The binding site on the bacterial chemotaxis protein CheX poses a mixed chemical problem. Leucines and other nonpolar side chains lie beside a cluster of acids, with histidines, glutamine and arginines nearby, so a binder has to cover greasy surface without stranding polar groups.

Target sequence: MLDTIDYSVKHFFKHILRSKLETTNSLDNAEYYGASICLGDNVKELSCYLIFKKESLQALASRLLGDDAKMSEDDYCDLCKEVANQIIGYAKRLLADAYDDYTISVPEYLGKVKDFKLGFTHEFFYKLEENTFCVGIIEKKK

Starting 82-residue minibinder: MSRRLYREFDDDEKQLIGLLLFALRYYVKNKGFEPRSDEAKNALKNFLENKLGFDLSEEELNRFVSEVVREYEEEVRRRRRR

The binder's first helix supplies most of the starting contacts, while its second helix and the following loop meet target Leu17, Arg18, Arg63 and Leu64. All structures and binding effects here, however plausible, are computed rather than measured. Mutations always refer to the binder, and the baseline is the best design so far.

## Candidate 1

After Gln15Phe + Phe47Trp, the binder is predicted to hold CheX more loosely than the baseline does. Phe15 keeps the packing against target Ile16, Gln86 and Tyr90 but gives up glutamine's hydrogen bonds to target His11 and Gln86. Trp47 stays on target Leu64 and adds a backbone hydrogen bond there. Either larger side chain could be responsible.

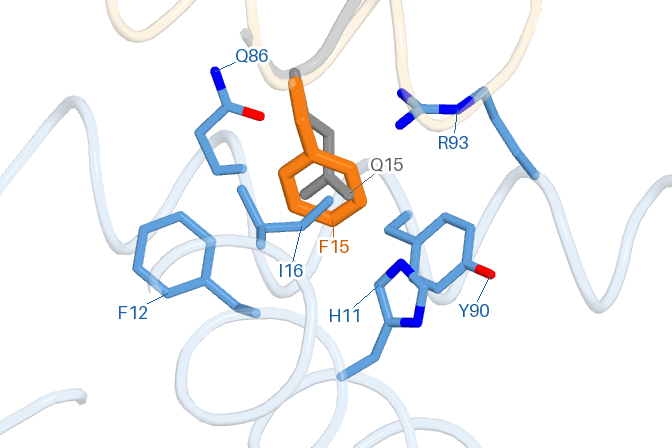
Gln15Phe near target His11, Gln86 and Tyr90, with the old side chain gray, the new one orange and target residues blue. Only one of the repeated predictions is pictured each time, with dashes for its possible hydrogen bonds; the discussion ignores those that don't recur across predictions.

## Candidate 2

For Tyr27Gln + Leu52Asn, the prediction is essentially no change from the baseline. Gln27 only grazes target Leu65, and Asn52 trades packing on target Leu17 for a backbone hydrogen bond to target Arg18. Neither original hydrophobic contact seems essential, and the pair is not kept.

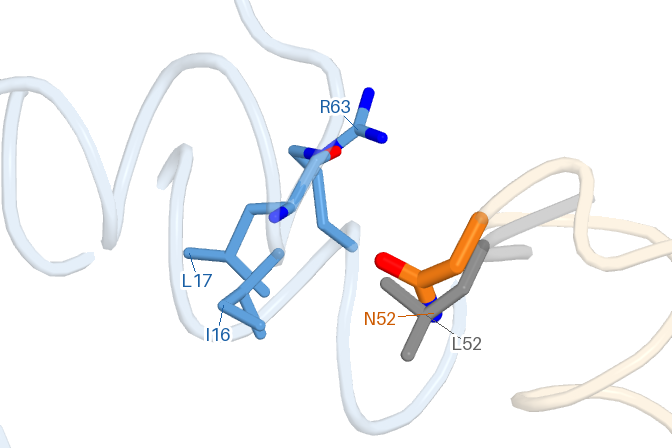
Leu52Asn beside target Ile16, Leu17 and Arg63.

## Candidate 3

Checked in silico, Asp12Tyr + Tyr26Asp looks like a large downgrade. No reliable bound arrangement emerges, so the new contacts are unknown. Asp12 normally hydrogen-bonds to target His11 and His15, and Tyr26 covers target Leu65, Met71 and Asp75. Disturbing both ends of the helix's contact surface may be too much.

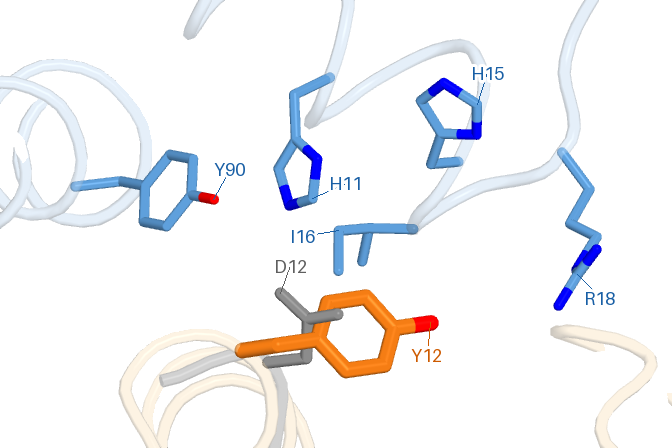
Asp12Tyr with target His11, His15 and Ile16.

## Candidate 4

With Phe22Tyr + Asn30Ile, predicted binding is diminished. Phe22 lies on target Leu64, Leu65, Asp78 and Leu79; tyrosine hydrogen-bonds to the backbone of target Asp75 but loses Leu65. Ile30 cannot replace asparagine's hydrogen bond to Asp75, and binder Gln15 loses its bonds to target Gln86. The new hydroxyl apparently does not repay these losses.

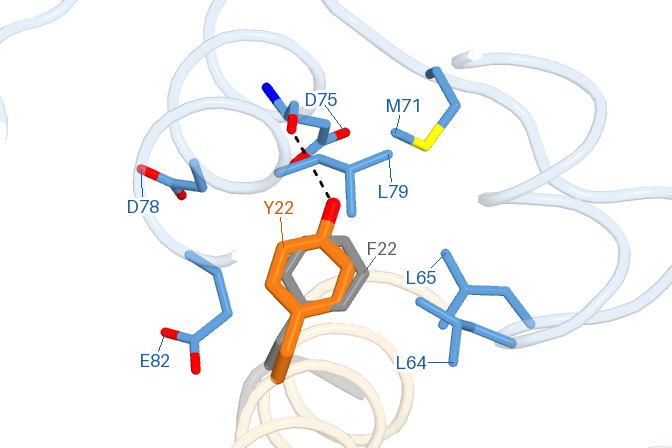
Phe22Tyr among target Leu64, Leu65, Asp75 and Leu79.

## Candidate 5

The Phe22Glu + Phe47Trp variant's modelled grip is looser than the baseline's. Glu22 leaves target Leu64 and Leu65 and puts a negative charge beside target Asp78 and Glu82, where repulsion is likely. Trp47 hydrogen-bonds to the backbone of target Arg63 and Leu64, but again belongs to a weaker design.

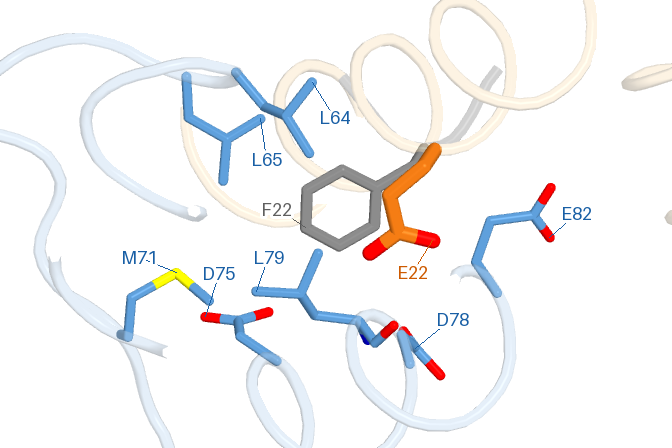
Phe22Glu near target Asp78, Leu79 and Glu82.

## Candidate 6

After Tyr26His + Lys29Gly, the binder is expected to hold on less tightly than the baseline. His26 retains target Leu65 but loses Met71, Asp75 and the hydrogen bond to the Lys70 backbone. Glycine removes lysine's salt bridges to target Asp74 and Asp75 and its hydrogen bond to Ser72. Both losses plausibly loosen this end of the helix.

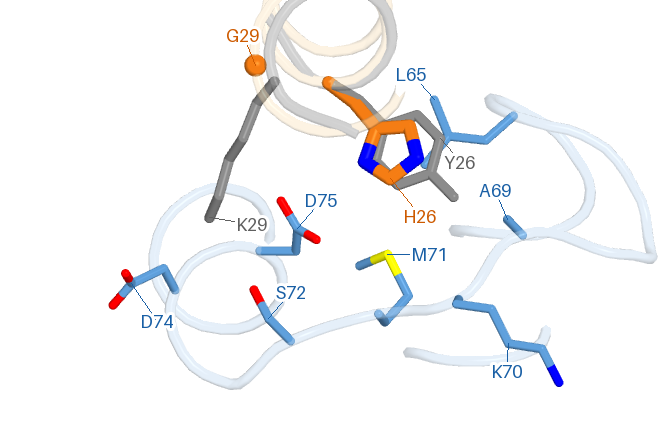
Tyr26His and Lys29Gly with target Leu65, Met71, Asp74 and Asp75.

## Candidate 7

For Asp12Thr + Gln15His + Leu19Ser, the calculation gives a large regression from the baseline. Thr12 makes no lasting contact, His15 rests on target Gln86 and Tyr90 without glutamine's hydrogen bonds, and Ser19 loses leucine's packing on target Phe12. Weakening neighboring helical turns together probably explains the size of the drop.

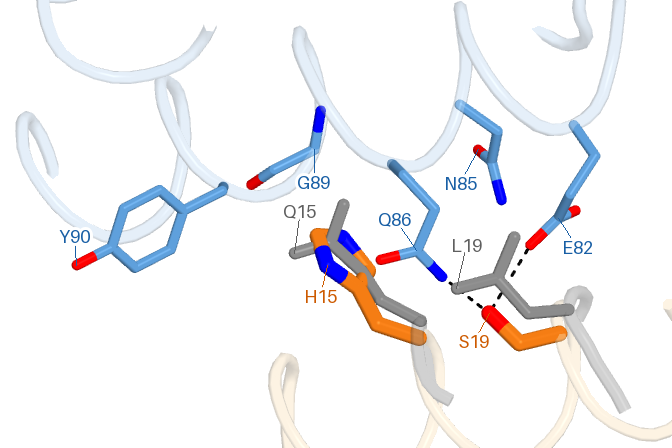
Gln15His and Leu19Ser near target Glu82, Gln86 and Tyr90, with the old binder laid onto the new pose.

## Candidate 8

In silico, Lys31Arg + Lys51Arg looks like an upgrade. Arg51, in the second helix, keeps the backbone hydrogen bond to target Arg63 and adds packing on Leu64. Arg31 brushes target Leu65, where lysine had no stable contact. Arginine's longer reach may help cover these leucines, and both mutations enter the baseline.

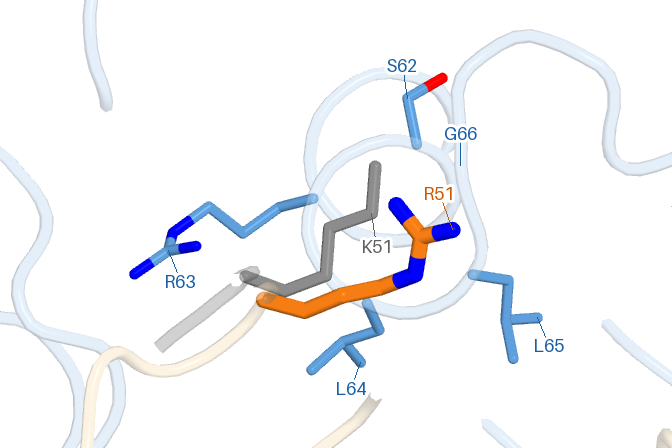
Lys51Arg beside target Arg63, Leu64 and Leu65.

## Candidate 9

In the presence of Lys29Arg + Phe47Ile, computed binding appears enhanced. Arg29 forms salt bridges with target Asp75 and Asp78, whereas lysine reached Ser72, Asp74 and Asp75. Ile47 still packs on target Leu64, and binder Leu19 now reaches Leu64 and Leu17 as well, perhaps because isoleucine leaves more room. Some hydrogen bonds to the target histidines lapse, but both mutations carry forward.

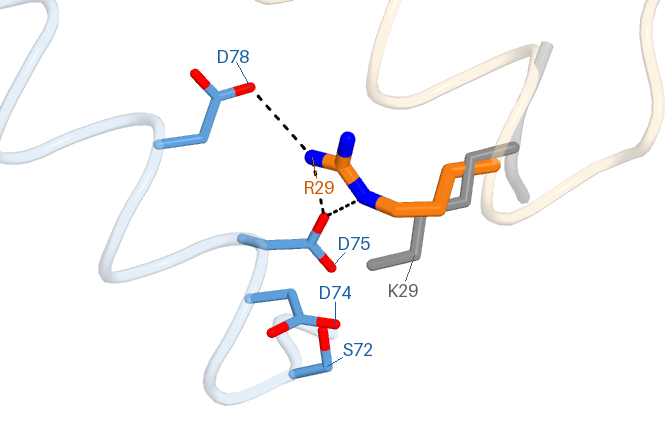
Lys29Arg facing target Asp74, Asp75 and Asp78.

## Candidate 10

The Asp11Met + Gln15Arg + Phe22Trp variant's predicted grip is looser than before. Arg15 adds hydrogen bonds to target Ser8 and His11, and Trp22 spreads onto target Ala61 and Met71. However, Met11 forfeits the salt bridge to target Arg93, and binder Arg25 loses its bridges to target Asp78 and Glu82. The lost charge pairs may outweigh the extra contact.

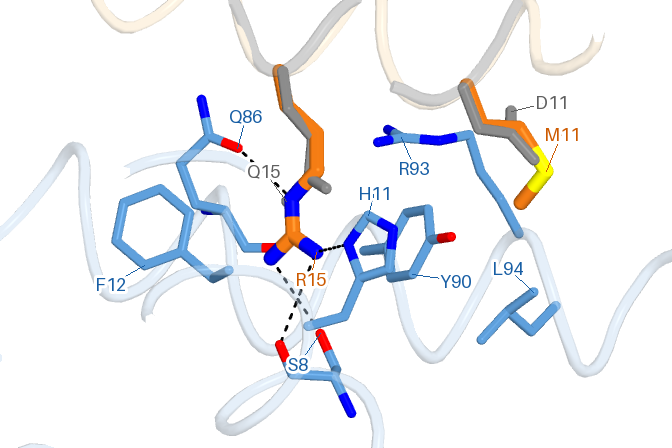
Gln15Arg and Asp11Met with target Ser8, His11, Tyr90 and Arg93.

## Candidate 11

After Gly18Arg + Leu19Thr + Phe54Tyr, the binder is predicted to hold CheX more tightly than the baseline does. Binder Arg18 fills space that glycine left open, packing on target Gln86 and forming a salt bridge with Glu82. Thr19 gives up target Phe12 and Leu17, keeps Leu64 and hydrogen-bonds to Gln86. In the loop, Tyr54 stays against target Arg18 and adds a hydrogen bond to the Ile16 backbone. Each gains a polar partner, so none can take sole credit, and all three join the baseline.

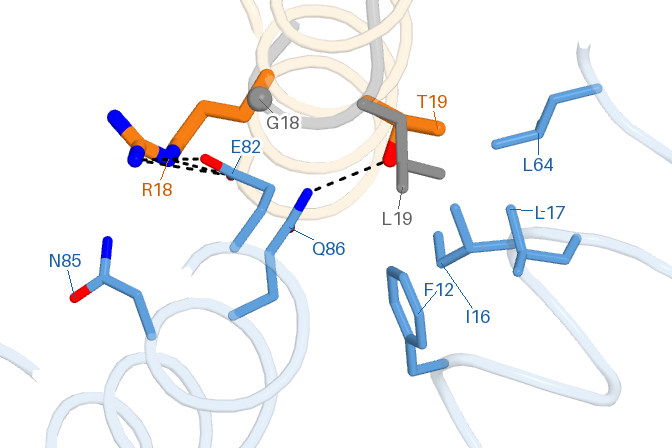
Leu19Thr and Gly18Arg near target Leu64, Glu82 and Gln86.

## Candidate 12

For Tyr26Glu + Leu52Lys, the prediction is a steep regression. Glu26 keeps only target Leu65 from tyrosine's broad footprint and brings like charge close to Asp75 and Asp78. Lys52 gains a backbone hydrogen bond to target Arg18 but loses packing on Leu17, Arg63 and Leu64. Since asparagine was tolerated at 52 earlier, Glu26 is the likelier cause, although lysine may also sit badly near the target's arginines.

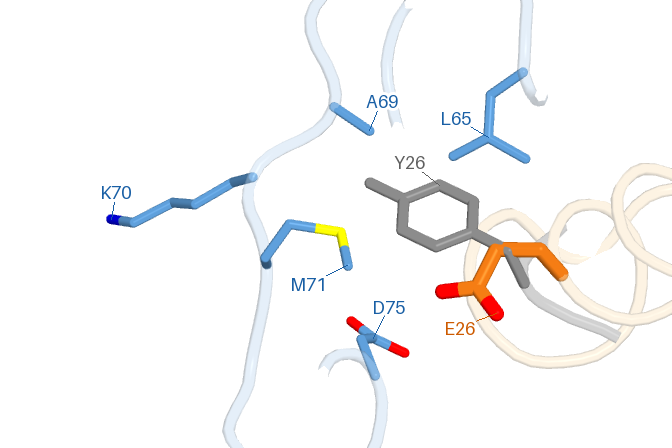
Tyr26Glu beside target Leu65, Met71 and Asp75.

## Candidate 13

Checked in silico, Gln15Met + Tyr27Phe looks like a wash. Met15 loses glutamine's side-chain hydrogen bonds but keeps the backbone bond to target Gln86 and extends its packing to His11 and Phe12. Phe27 rests on target Leu65 as tyrosine did. A slim, flexible side chain at 15 can apparently substitute packing for hydrogen bonding. The baseline stays unchanged.

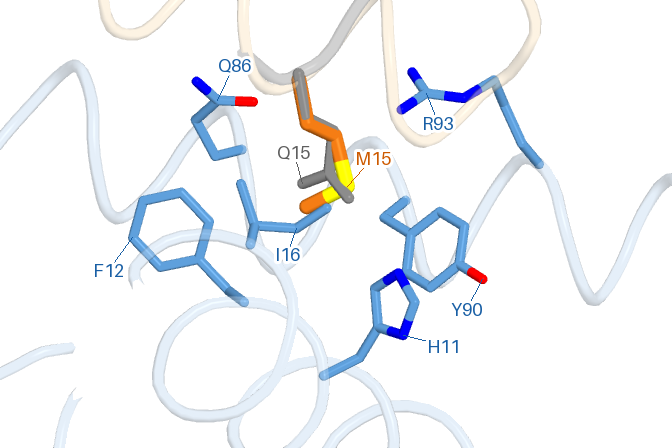
Gln15Met among target His11, Phe12, Gln86 and Tyr90.

## Candidate 14

With Gln15Trp + Arg18Asn, predicted binding is sharply diminished. Trp15 packs widely, reaching target Phe12 and Ile87, but makes none of glutamine's hydrogen bonds. Asn18 loses the salt bridge to target Glu82, and binder Thr19 loses its bond to target Gln86. More nonpolar contact seems a poor exchange for this whole polar network.

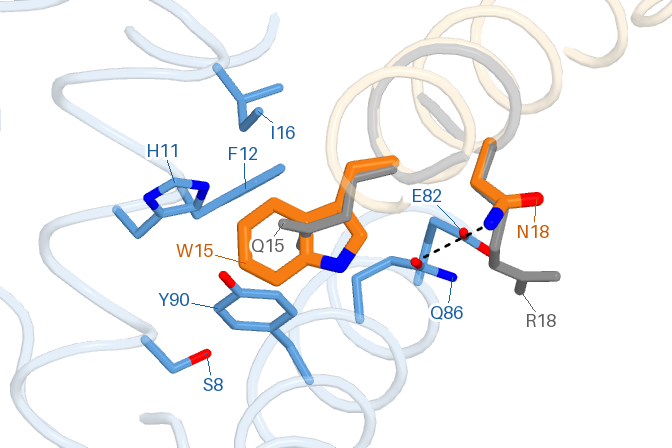
Gln15Trp and Arg18Asn with target Phe12, Glu82 and Gln86.

## Candidate 15

The Leu16Val + Ile47Val variant's modelled grip is about the same as before. Binder position 16 only skims target Ile16 with either side chain. Val47 nearly loses touch with target Leu64, while binder Arg31 gains a salt bridge to target Asp68. These changes may be minor or may cancel, and neither mutation is kept.

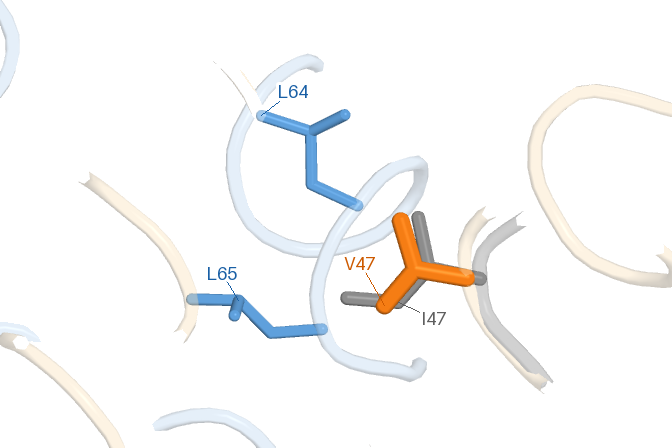
Ile47Val next to target Leu64 and Leu65.

## Candidate 16

After Asp12Ser + Thr19Pro + Tyr27Ile, the binder is expected to hold on more loosely than the baseline. Ser12 loses the hydrogen bonds to target His11 and His15. Pro19 packs on target Phe12 and Leu64 but drops the bond to Gln86, and proline may distort the helix. Ile27 keeps target Leu65, so the other two mutations are the likelier causes.

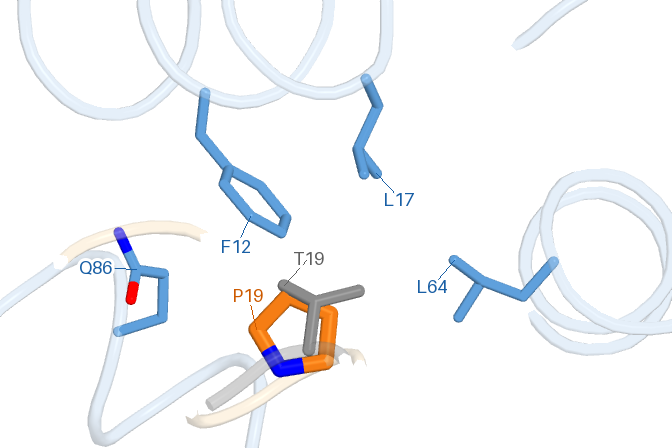
Thr19Pro near target Phe12, Leu64 and Gln86.

## The resulting design

The best design is candidate 11, carrying Gly18Arg + Leu19Thr + Lys29Arg + Lys31Arg + Phe47Ile + Lys51Arg + Phe54Tyr. It is predicted to bind far better than the starting binder, with a confidently modelled interface.

Final sequence: MSRRLYREFDDDEKQLIRTLLFALRYYVRNRGFEPRSDEAKNALKNILENRLGYDLSEEELNRFVSEVVREYEEEVRRRRRR

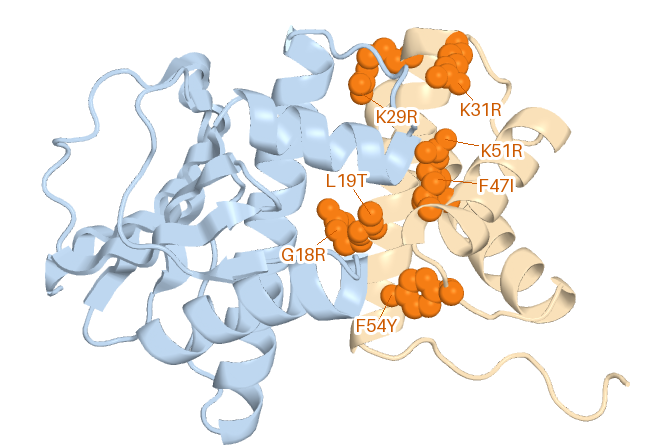
The final complex, with CheX pale blue, the binder pale orange and side chains that differ from the start as orange spheres.

## What CheX wants from a binder

Because mutations were tested in groups, preferences at single positions are inferences. The predictions favor a first helix whose charges complement the target's: arginines at binder positions 18, 25 and 29 face target Asp75, Asp78 and Glu82, while binder Asp11 and Asp12 meet target Arg93, His11 and His15. Binder Phe22 and Tyr26 cover the nonpolar patch of target Leu64, Leu65, Met71 and Leu79, and every candidate replacing either fares worse.

Near target Gln86, the models favor glutamine or methionine at binder position 15 and threonine at 19. Beyond the first helix, they favor a modest aliphatic side chain at 47, arginine at 51 and tyrosine at 54. Position 27 appears tolerant. The predictions argue against acids at 22 or 26, rings or arginine at 15, tryptophan at 47, proline at 19, and extra bulk gained at the expense of salt bridges.